Designing an antibody against the TGS domain of threonine–tRNA ligase

The target is the TGS domain of threonine–tRNA ligase from Acidobacterium capsulatum. Its site combines a helical stretch with neighboring strands and loops. The binder is an antibody Fv.

Target sequence: KQIQVTLPDGTVKTFPAGTTPFQVAESISPRLAQAAVVARIQTTQPAAATVTAGSEADSKTASEAAMYSAADPGAPRLVDLSTPLEEDVQLALLT

Starting design: VH: EVTLKESGPALVKPTQTLTLTCTFSGFSINSYLTEVGWIRQPPGKALEWLANIDYNDTKRYNPSLKNRLTISKDTSKNQVVLTMTNMDPVDTATYYCARIENFKYTVWGQGTMVTVSS VL: DIQMTQSPSSLSASVGDRVTITCLASEDIRKELAWYQQKPGKAPKLLIYAADKLESGVPSRFSGSGSGTDYTLTISSLQPEDFATYYCQQGYGLHDTFGGGTKVEIK

Predicted structure:
């Protein structure tokens, strides 16, 4: 199983699922792997529908369409460099 | 097209301070893993690294010269400035600025010759 | 600091010759090594990065190899435009260092 890792310059690299940010850094440059402290990741995916039993009926259709049509740019999260990556991510190696 | 150009005085007297400006175009100093650095070359001699400044404003200096060097950037002007104090005739050299990407010197300016003499 | 010892300091060769230049690092630089070509009066030009990767636009007669502390630049068939000075540079350490240069002259 392969995952796509998008770097801040827009470059996309393919790795096996379970690859760590440290391993991604090494594939770019051993100096980058040595200098990185933490990884910032965010996944690109359509926002999950917030429709629940209590959702407004008239705004629910617009919410569903918006959620269906847009990738969630959501809050990035900081993870340890040893954290396995299991799905496609946008990745920044912070130094 | 990426270009860099060095500017500054061609002649400096001993003990004076040298200020060199690198003006560049075609890239942003704030792009991921981007740096701009200064390298000098005395006539007929090898290249000597002086200083780098990176996208995070992290500065690195040649340790034998670090008490004489200051590097800074002005992102709005696409400029990097190097200041070197207490110039001496042994500092006579061609001074280059260069873009560093992924820790390699990808594009160099044409260089500017600085002569230090009385 | 990581010292780079480049050899030879100069060599003479003929067009068509295979040329080999070496750089020795004082410690393992993990292939963070670049090679540059410099012609008189001109700025250096990047040829090889990451020890063995060819920069875009550089002729395929140039190649790099090595790992650990030992690195080599090879020109497989020397051309007239290849007479120049060549420098290695390590980018692994905190402070960048260049080799002393190898001048390739026409025989």
């Amino acid at each position: 199983k392969q995952i796509q890792v998008t770097l801040p310059d827009g470059t996309v690299k393919t790795f096996p699922a379970g690859t760590t940010p440290f391993q991604v850094a090494e594939s770019i440059s051993p100096r980058l792997a040595q200098a990185a402290v933490v990884a910032r990741i965010q996944t690109t995916q359509p926002a999950a529908a917030t429709v629940t039993a209590g959702s407004e009926a008239d705004s629910k259709t617009a919410s569903e369409a918006a959620m269906y049509s847009a990738a969630d740019p959501g809050a990035p999260r900081l993870v340890d460099l040893s954290t396995p990556l299991e799905e496609d991510v946008q990745l920044a190696l912070l130094t | 097209e990426v270009t860099l150009k060095e500017s500054g005085p061609a002649l400096v007297k001993p003990t004076q301070t040298l200020t060199l400006t690198c003006t560049f175009s075609g890239f942003s100093i704030n792009s991921y893993l981007t740096e701009v650095g200064w390298i000098r070359q005395p006539p007929g001699k090898a290249l000597e690294w002086l200083a780098n400044i990176d996208y995070n404003d992290t500065k690195r200096y040649n340790p034998s010269l670090k008490n004489r060097l200051t590097i800074s950037k002005d992102t709005s002007k696409n400029q990097v400035v190097l200041t070197m104090t207490n110039m001496d005739p042994v500092d006579t050299a061609t001074y280059y600025c260069a873009r560093i990407e992924n820790f390699k010197y990808t594009v160099w300016g044409q260089g500017t010759m600085v002569t230090v003499s009385s | 600091d990581i010292q780079m010892t480049q050899s030879p300091s100069s060599l003479s060769a003929s067009v068509g010759d295979r040329v080999t230049i070496t750089c020795l690092a004082s410690e393992d630089i993990r292939k963070e090594l670049a090679w540059y070509q410099q012609k008189p009066g001109k700025a250096p030009k990047l040829l090889i990065y990451a020890a063995d990767k060819l920069e875009s636009g550089v002729p395929s007669r140039f190649s790099g190899s090595g790992s650990g502390t030992d690195y080599t630049l090879t020109i497989s068939s020397l051309q007239p435009e290849d007479f120049a000075t060549y420098y290695c540079q390590q980018g692994y350490g905190l402070h960048d260092t260049f080799g002393g240069g190898t001048k390739v002259e026409i025989k």

Heavy and light chain residues carry the prefixes H: and L:, target residues carry none, and numbering is sequential along each chain. Every structure and effect on binding here is computed rather than measured.

At the start, the target's Arg31 forms a salt bridge with L:Asp96 but also lies near the positive H:Arg60. H:Phe103 rests against Ser29, Arg31 and Leu32, H:Tyr32 touches Pro8, and L:Arg30 pairs with Glu26. Each trial modifies the baseline, meaning the best design so far.

Trial 1 makes L:G91N, in CDR-L3, which I read as a probable gain in predicted affinity. Both residues hydrogen bond to Arg31 through their backbone, so the local contact does not explain the gain. Elsewhere, H:Tyr32 gains packing against Leu93 and H:Asn56 bonds to the Thr95 backbone, while H:Phe103 leaves Ser29. The substitution enters the baseline.

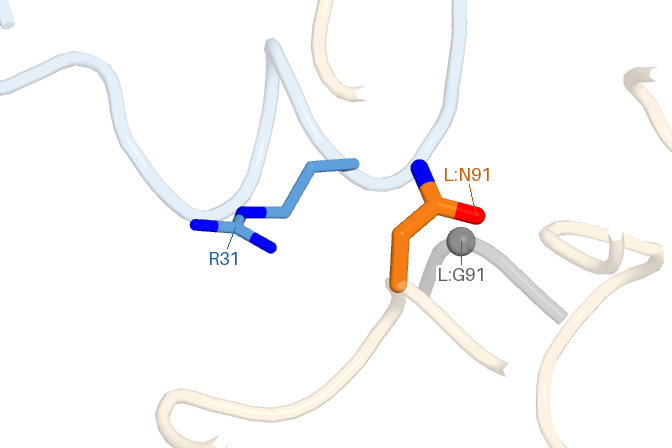
L:G91N beside Arg31, with the old side chain gray, the new one orange and target residues blue. Dashes in these pictures mark polar contacts in a single prediction; the discussion ignores those that don't recur across predictions.

Trial 2 makes L:G93T, which confers about the same predicted binding as the baseline. This CDR-L3 position also holds Arg31 through its backbone, a bond threonine preserves. L:Asp96 regains its salt bridge and L:Tyr92 a hydrogen bond to Gln34, but H:Tyr32 loses its Leu93 packing. Glycine stays.

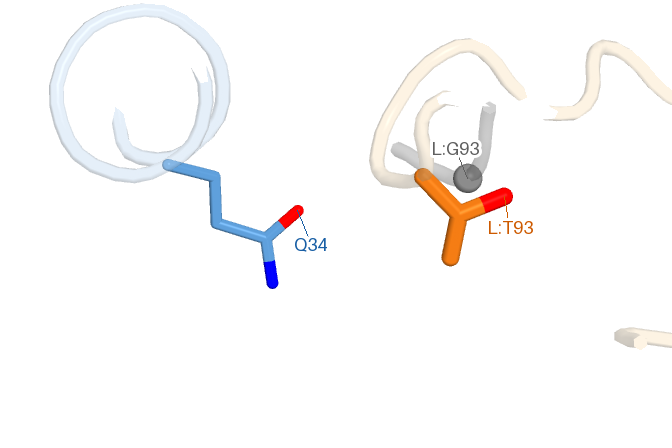
L:G93T with the target's Gln34.

In trial 3, the L:N91E variant is predicted to perform far worse than the baseline. Glutamate might seem a natural partner for Arg31, yet the complex can no longer be placed reliably. One possible cause is crowding of negative charge, since L:Glu32 and L:Asp96 already lie near that arginine. Asparagine stays.

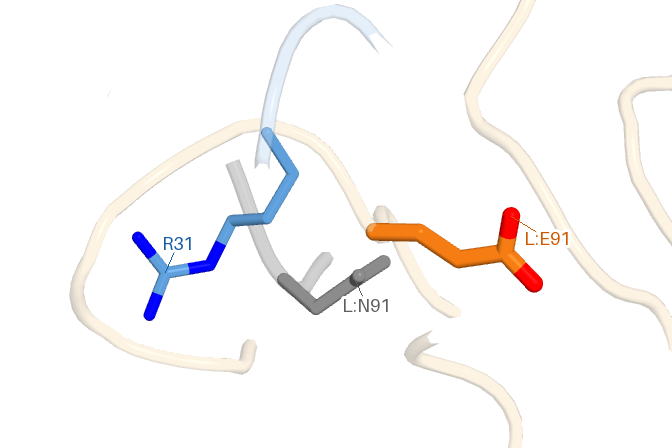
L:N91E with the target's Arg31.

Trial 4, L:Y92W/L:G93W/L:D96Q, is expected to strongly disfavor complex formation and is dropped. The original residues lie against Pro30, Arg31 and Gln34, whereas the variant has no dependable arrangement to inspect. Adjacent tryptophans may overfill the space, or the lost acid may matter.

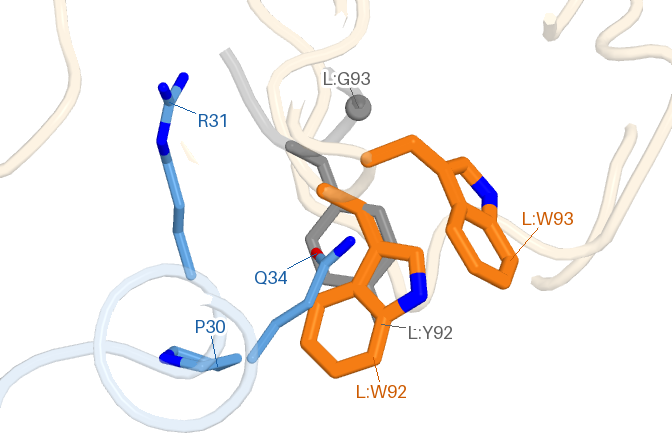
L:Y92W/L:G93W with the target's Pro30, Arg31 and Gln34.

Trial 5, H:Y55W/H:N102K/L:G93T, reads as a gain in predicted affinity. In CDR-H2, the tyrosine's hydrogen bond to Thr95 gives way to tryptophan packing against Leu32 and Thr95, plausibly because the broad indole suits a nonpolar surface. H:Asp54 and H:Asn56 now bond to Thr95, and H:Tyr32 trades Leu93 for Asp9. H:Lys102 finds no stable partner, and L:Thr93 keeps the backbone bond to Arg31. All three carry forward.

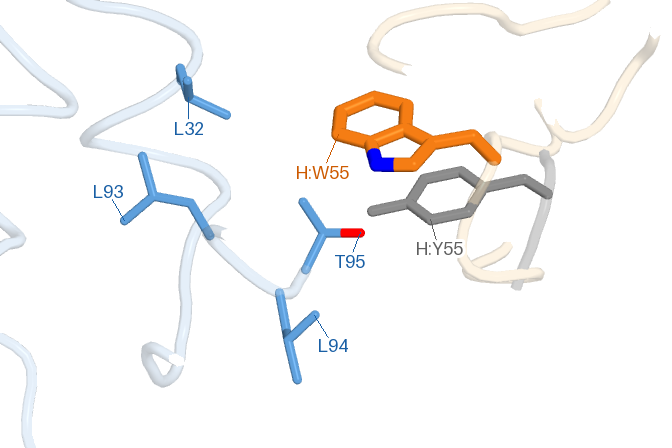
H:Y55W with the target's Leu32, Leu93, Leu94 and Thr95.

Trial 6 makes H:F103Y, in CDR-H3, and confers no real change in modelled binding. The ring still covers Arg31 and Leu32 and now reaches Ser29. L:Tyr92 gains a backbone bond to Gln34 while L:Glu32 loses its bond to the Arg31 backbone, perhaps an even exchange. The baseline stands.

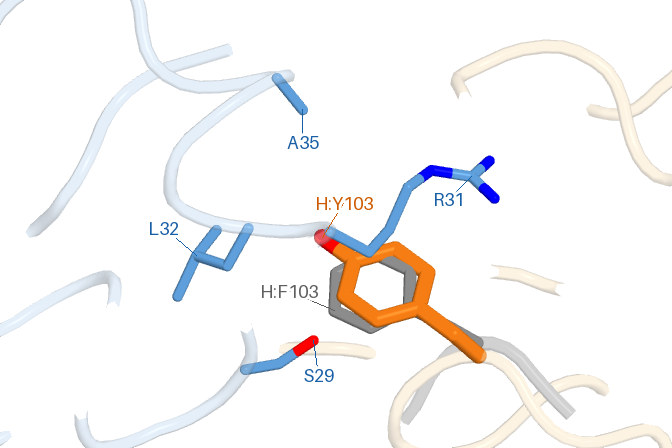
H:F103Y with the target's Ser29, Arg31, Leu32 and Ala35.

In trial 7, H:I100L/H:F103Y/L:N91T performs worse than the baseline in prediction. H:Leu100 grazes Arg31, where isoleucine had no lasting contact, and the tyrosine behaves as before. L:Thr91 loses the backbone bond to Arg31, and L:Tyr92 loses packing against Gln34. A branched threonine may disturb CDR-L3, though its effect is not isolated. The set is discarded.

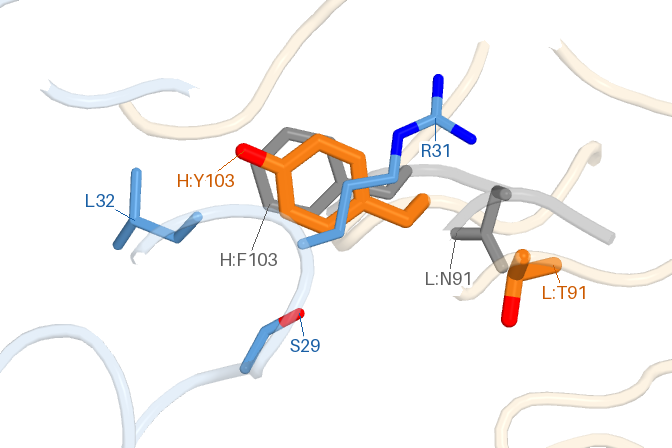
H:F103Y/L:N91T with the target's Ser29, Arg31 and Leu32.

Trial 8, L:N91H, is expected to leave complex formation unaffected. Histidine preserves the backbone bond to Arg31, so the position appears to tolerate a larger polar side chain. New contacts between H:Lys102 and Ile28 bring no evident benefit, and asparagine stays.

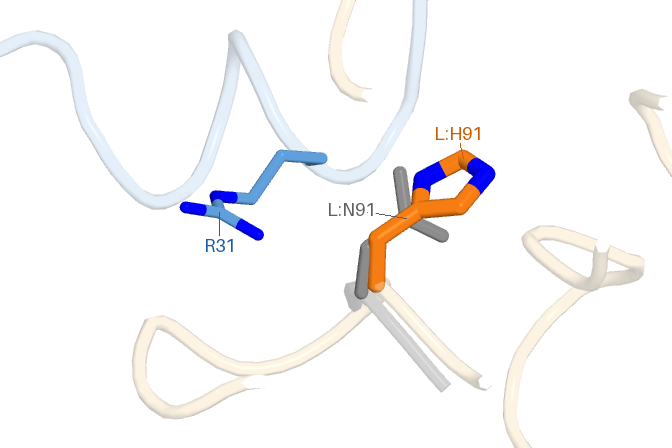
L:N91H with the target's Arg31.

Trial 9 makes H:W55Y/H:F103G/L:N91S, and my read is a large loss in predicted affinity. H:Tyr55 bonds to the Leu93 backbone instead of covering Leu32 and Thr95, and H:Gly103 only brushes Arg31. L:Ser91 keeps the backbone bond. Taking both rings off Leu32 is a plausible cause, and a new salt bridge from H:Glu35 to Arg31 does not compensate. The baseline is retained.

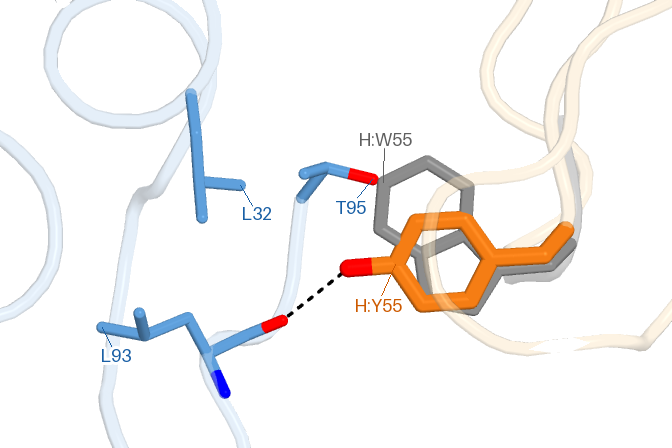
H:W55Y with the target's Leu32, Leu93 and Thr95.

Trial 10, H:N30D/H:R60Y/H:F103Y, confers improved predicted binding over the baseline. Heavy position 30, in CDR-H1, has no steady contact before or after. In CDR-H2, H:Tyr60 lightly touches Ala35 and Thr95 and removes the positive charge beside Arg31. H:Tyr103 again adds Ser29, while L:Asn91 loses its bond to Arg31. Since H:F103Y alone was neutral, relief of repulsion is a reasonable but unproven explanation. All three are kept.

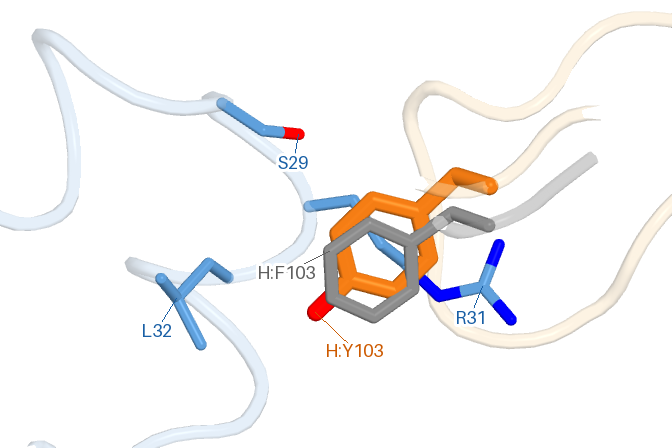
H:F103Y with the target's Ser29, Arg31 and Leu32.

In trial 11, H:I100L is predicted to perform on par with the baseline. Exchanging these isomers in CDR-H3 adds only a glancing contact with Arg31. H:Glu35 pairs with Arg31 and H:Tyr60 settles against Ala35, without apparent advantage. Isoleucine stays.

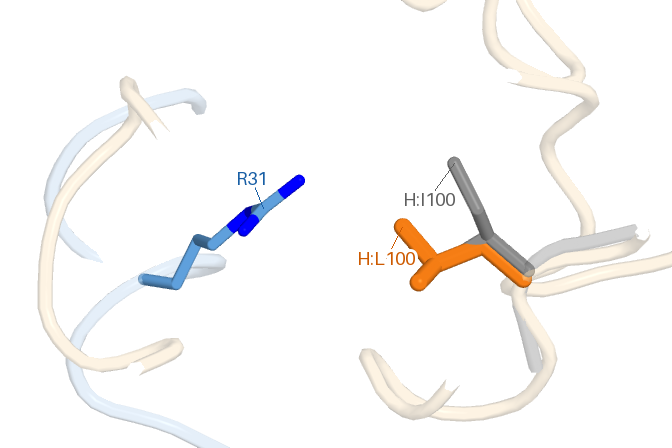
H:I100L with the target's Arg31.

Trial 12, H:Y32F/H:I100L/H:E101K, is expected to favor complex formation. In CDR-H1, phenylalanine keeps the tyrosine's contacts with Leu7, Pro8 and Asp9 and adds Ile28 and Leu32. Without a hydroxyl, the ring may fit better among these nonpolar side chains. H:Leu100 again grazes Arg31. Heavy position 101 has no stable contact either way, although its charge reversal could act at a distance. The three enter the baseline together.

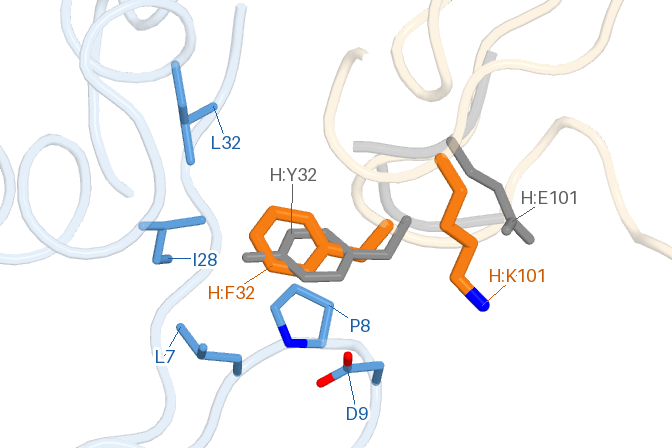
H:Y32F/H:E101K with the target's Leu7, Pro8, Asp9, Ile28 and Leu32.

Trial 13, H:W55Y/H:K102N/L:T93G, reads as a large loss in predicted affinity. It reverses the substitutions of trial 5. H:Tyr55 again trades packing against Leu32 and Thr95 for a bond to the Leu93 backbone, and H:Asn102 gives up the Ile28 contact that lysine makes in this baseline. L:Gly93 keeps its backbone bond. Lost nonpolar contact is the likely cause, and the baseline stands.

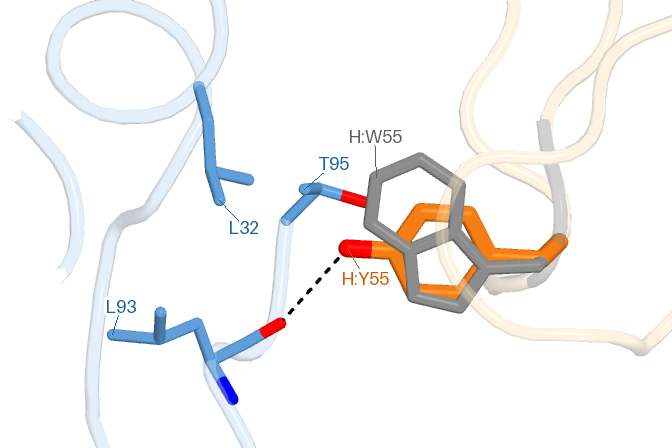
H:W55Y with the target's Leu32, Leu93 and Thr95.

Trial 14, H:N56M/H:K102N/L:T93G, confers no real change in computed binding and is not adopted. In CDR-H2, methionine replaces hydrogen bonds to Thr95 with packing against Leu94, and the other two substitutions act as in trial 13. The comparison points to H:Trp55 as the important loss there, although methionine could be compensating here.

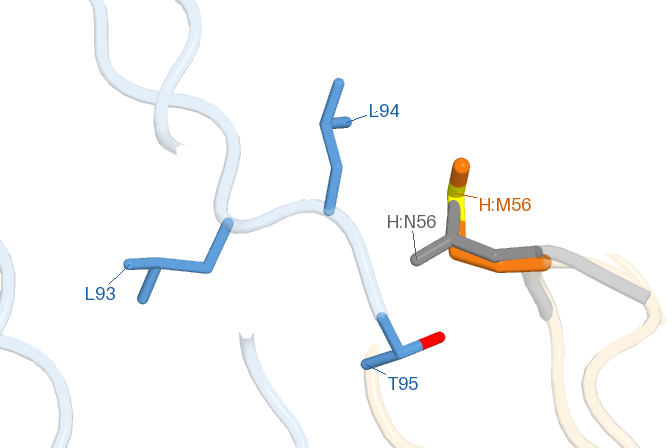
H:N56M with the target's Leu93, Leu94 and Thr95.

The best design comes from trial 12 and is predicted to bind far better than the start, with a confidently modelled interface. It carries H:N30D/H:Y32F/H:Y55W/H:R60Y/H:I100L/H:E101K/H:N102K/H:F103Y and L:G91N/L:G93T.

Final design: VH: EVTLKESGPALVKPTQTLTLTCTFSGFSIDSFLTEVGWIRQPPGKALEWLANIDWNDTKYYNPSLKNRLTISKDTSKNQVVLTMTNMDPVDTATYYCARLKKYKYTVWGQGTMVTVSS VL: DIQMTQSPSSLSASVGDRVTITCLASEDIRKELAWYQQKPGKAPKLLIYAADKLESGVPSRFSGSGSGTDYTLTISSLQPEDFATYYCQQNYTLHDTFGGGTKVEIK

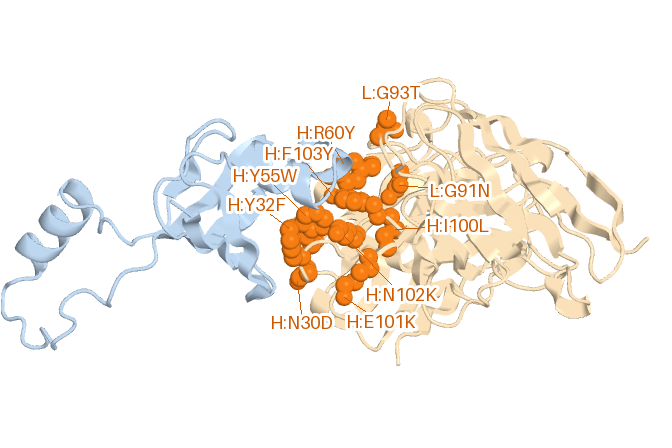
The whole final complex, with the target pale blue, the binder pale orange and side chains that differ from the start as orange spheres.

The predictions favor aromatic cover around the target's Leu32: H:Phe32 reaching toward Leu7 and Ile28, H:Trp55 toward Thr95, and phenylalanine or tyrosine at heavy position 103. Most of this evidence comes from combined substitutions. Polar H:Asp54, H:Asn56 and H:Thr58 hold Thr95, though a variant with H:Met56 is tolerated.

Along the helical stretch, the favored design pairs L:Arg30 with Glu26 and L:Asp96 with Arg31, rests L:Tyr92 on Pro30, and leaves heavy position 60 uncharged. Light position 91 does best with asparagine or histidine. The predictions argue against glutamate there, against adding bulk to CDR-L3 while removing its acid, and against giving up the ring packing on Leu32.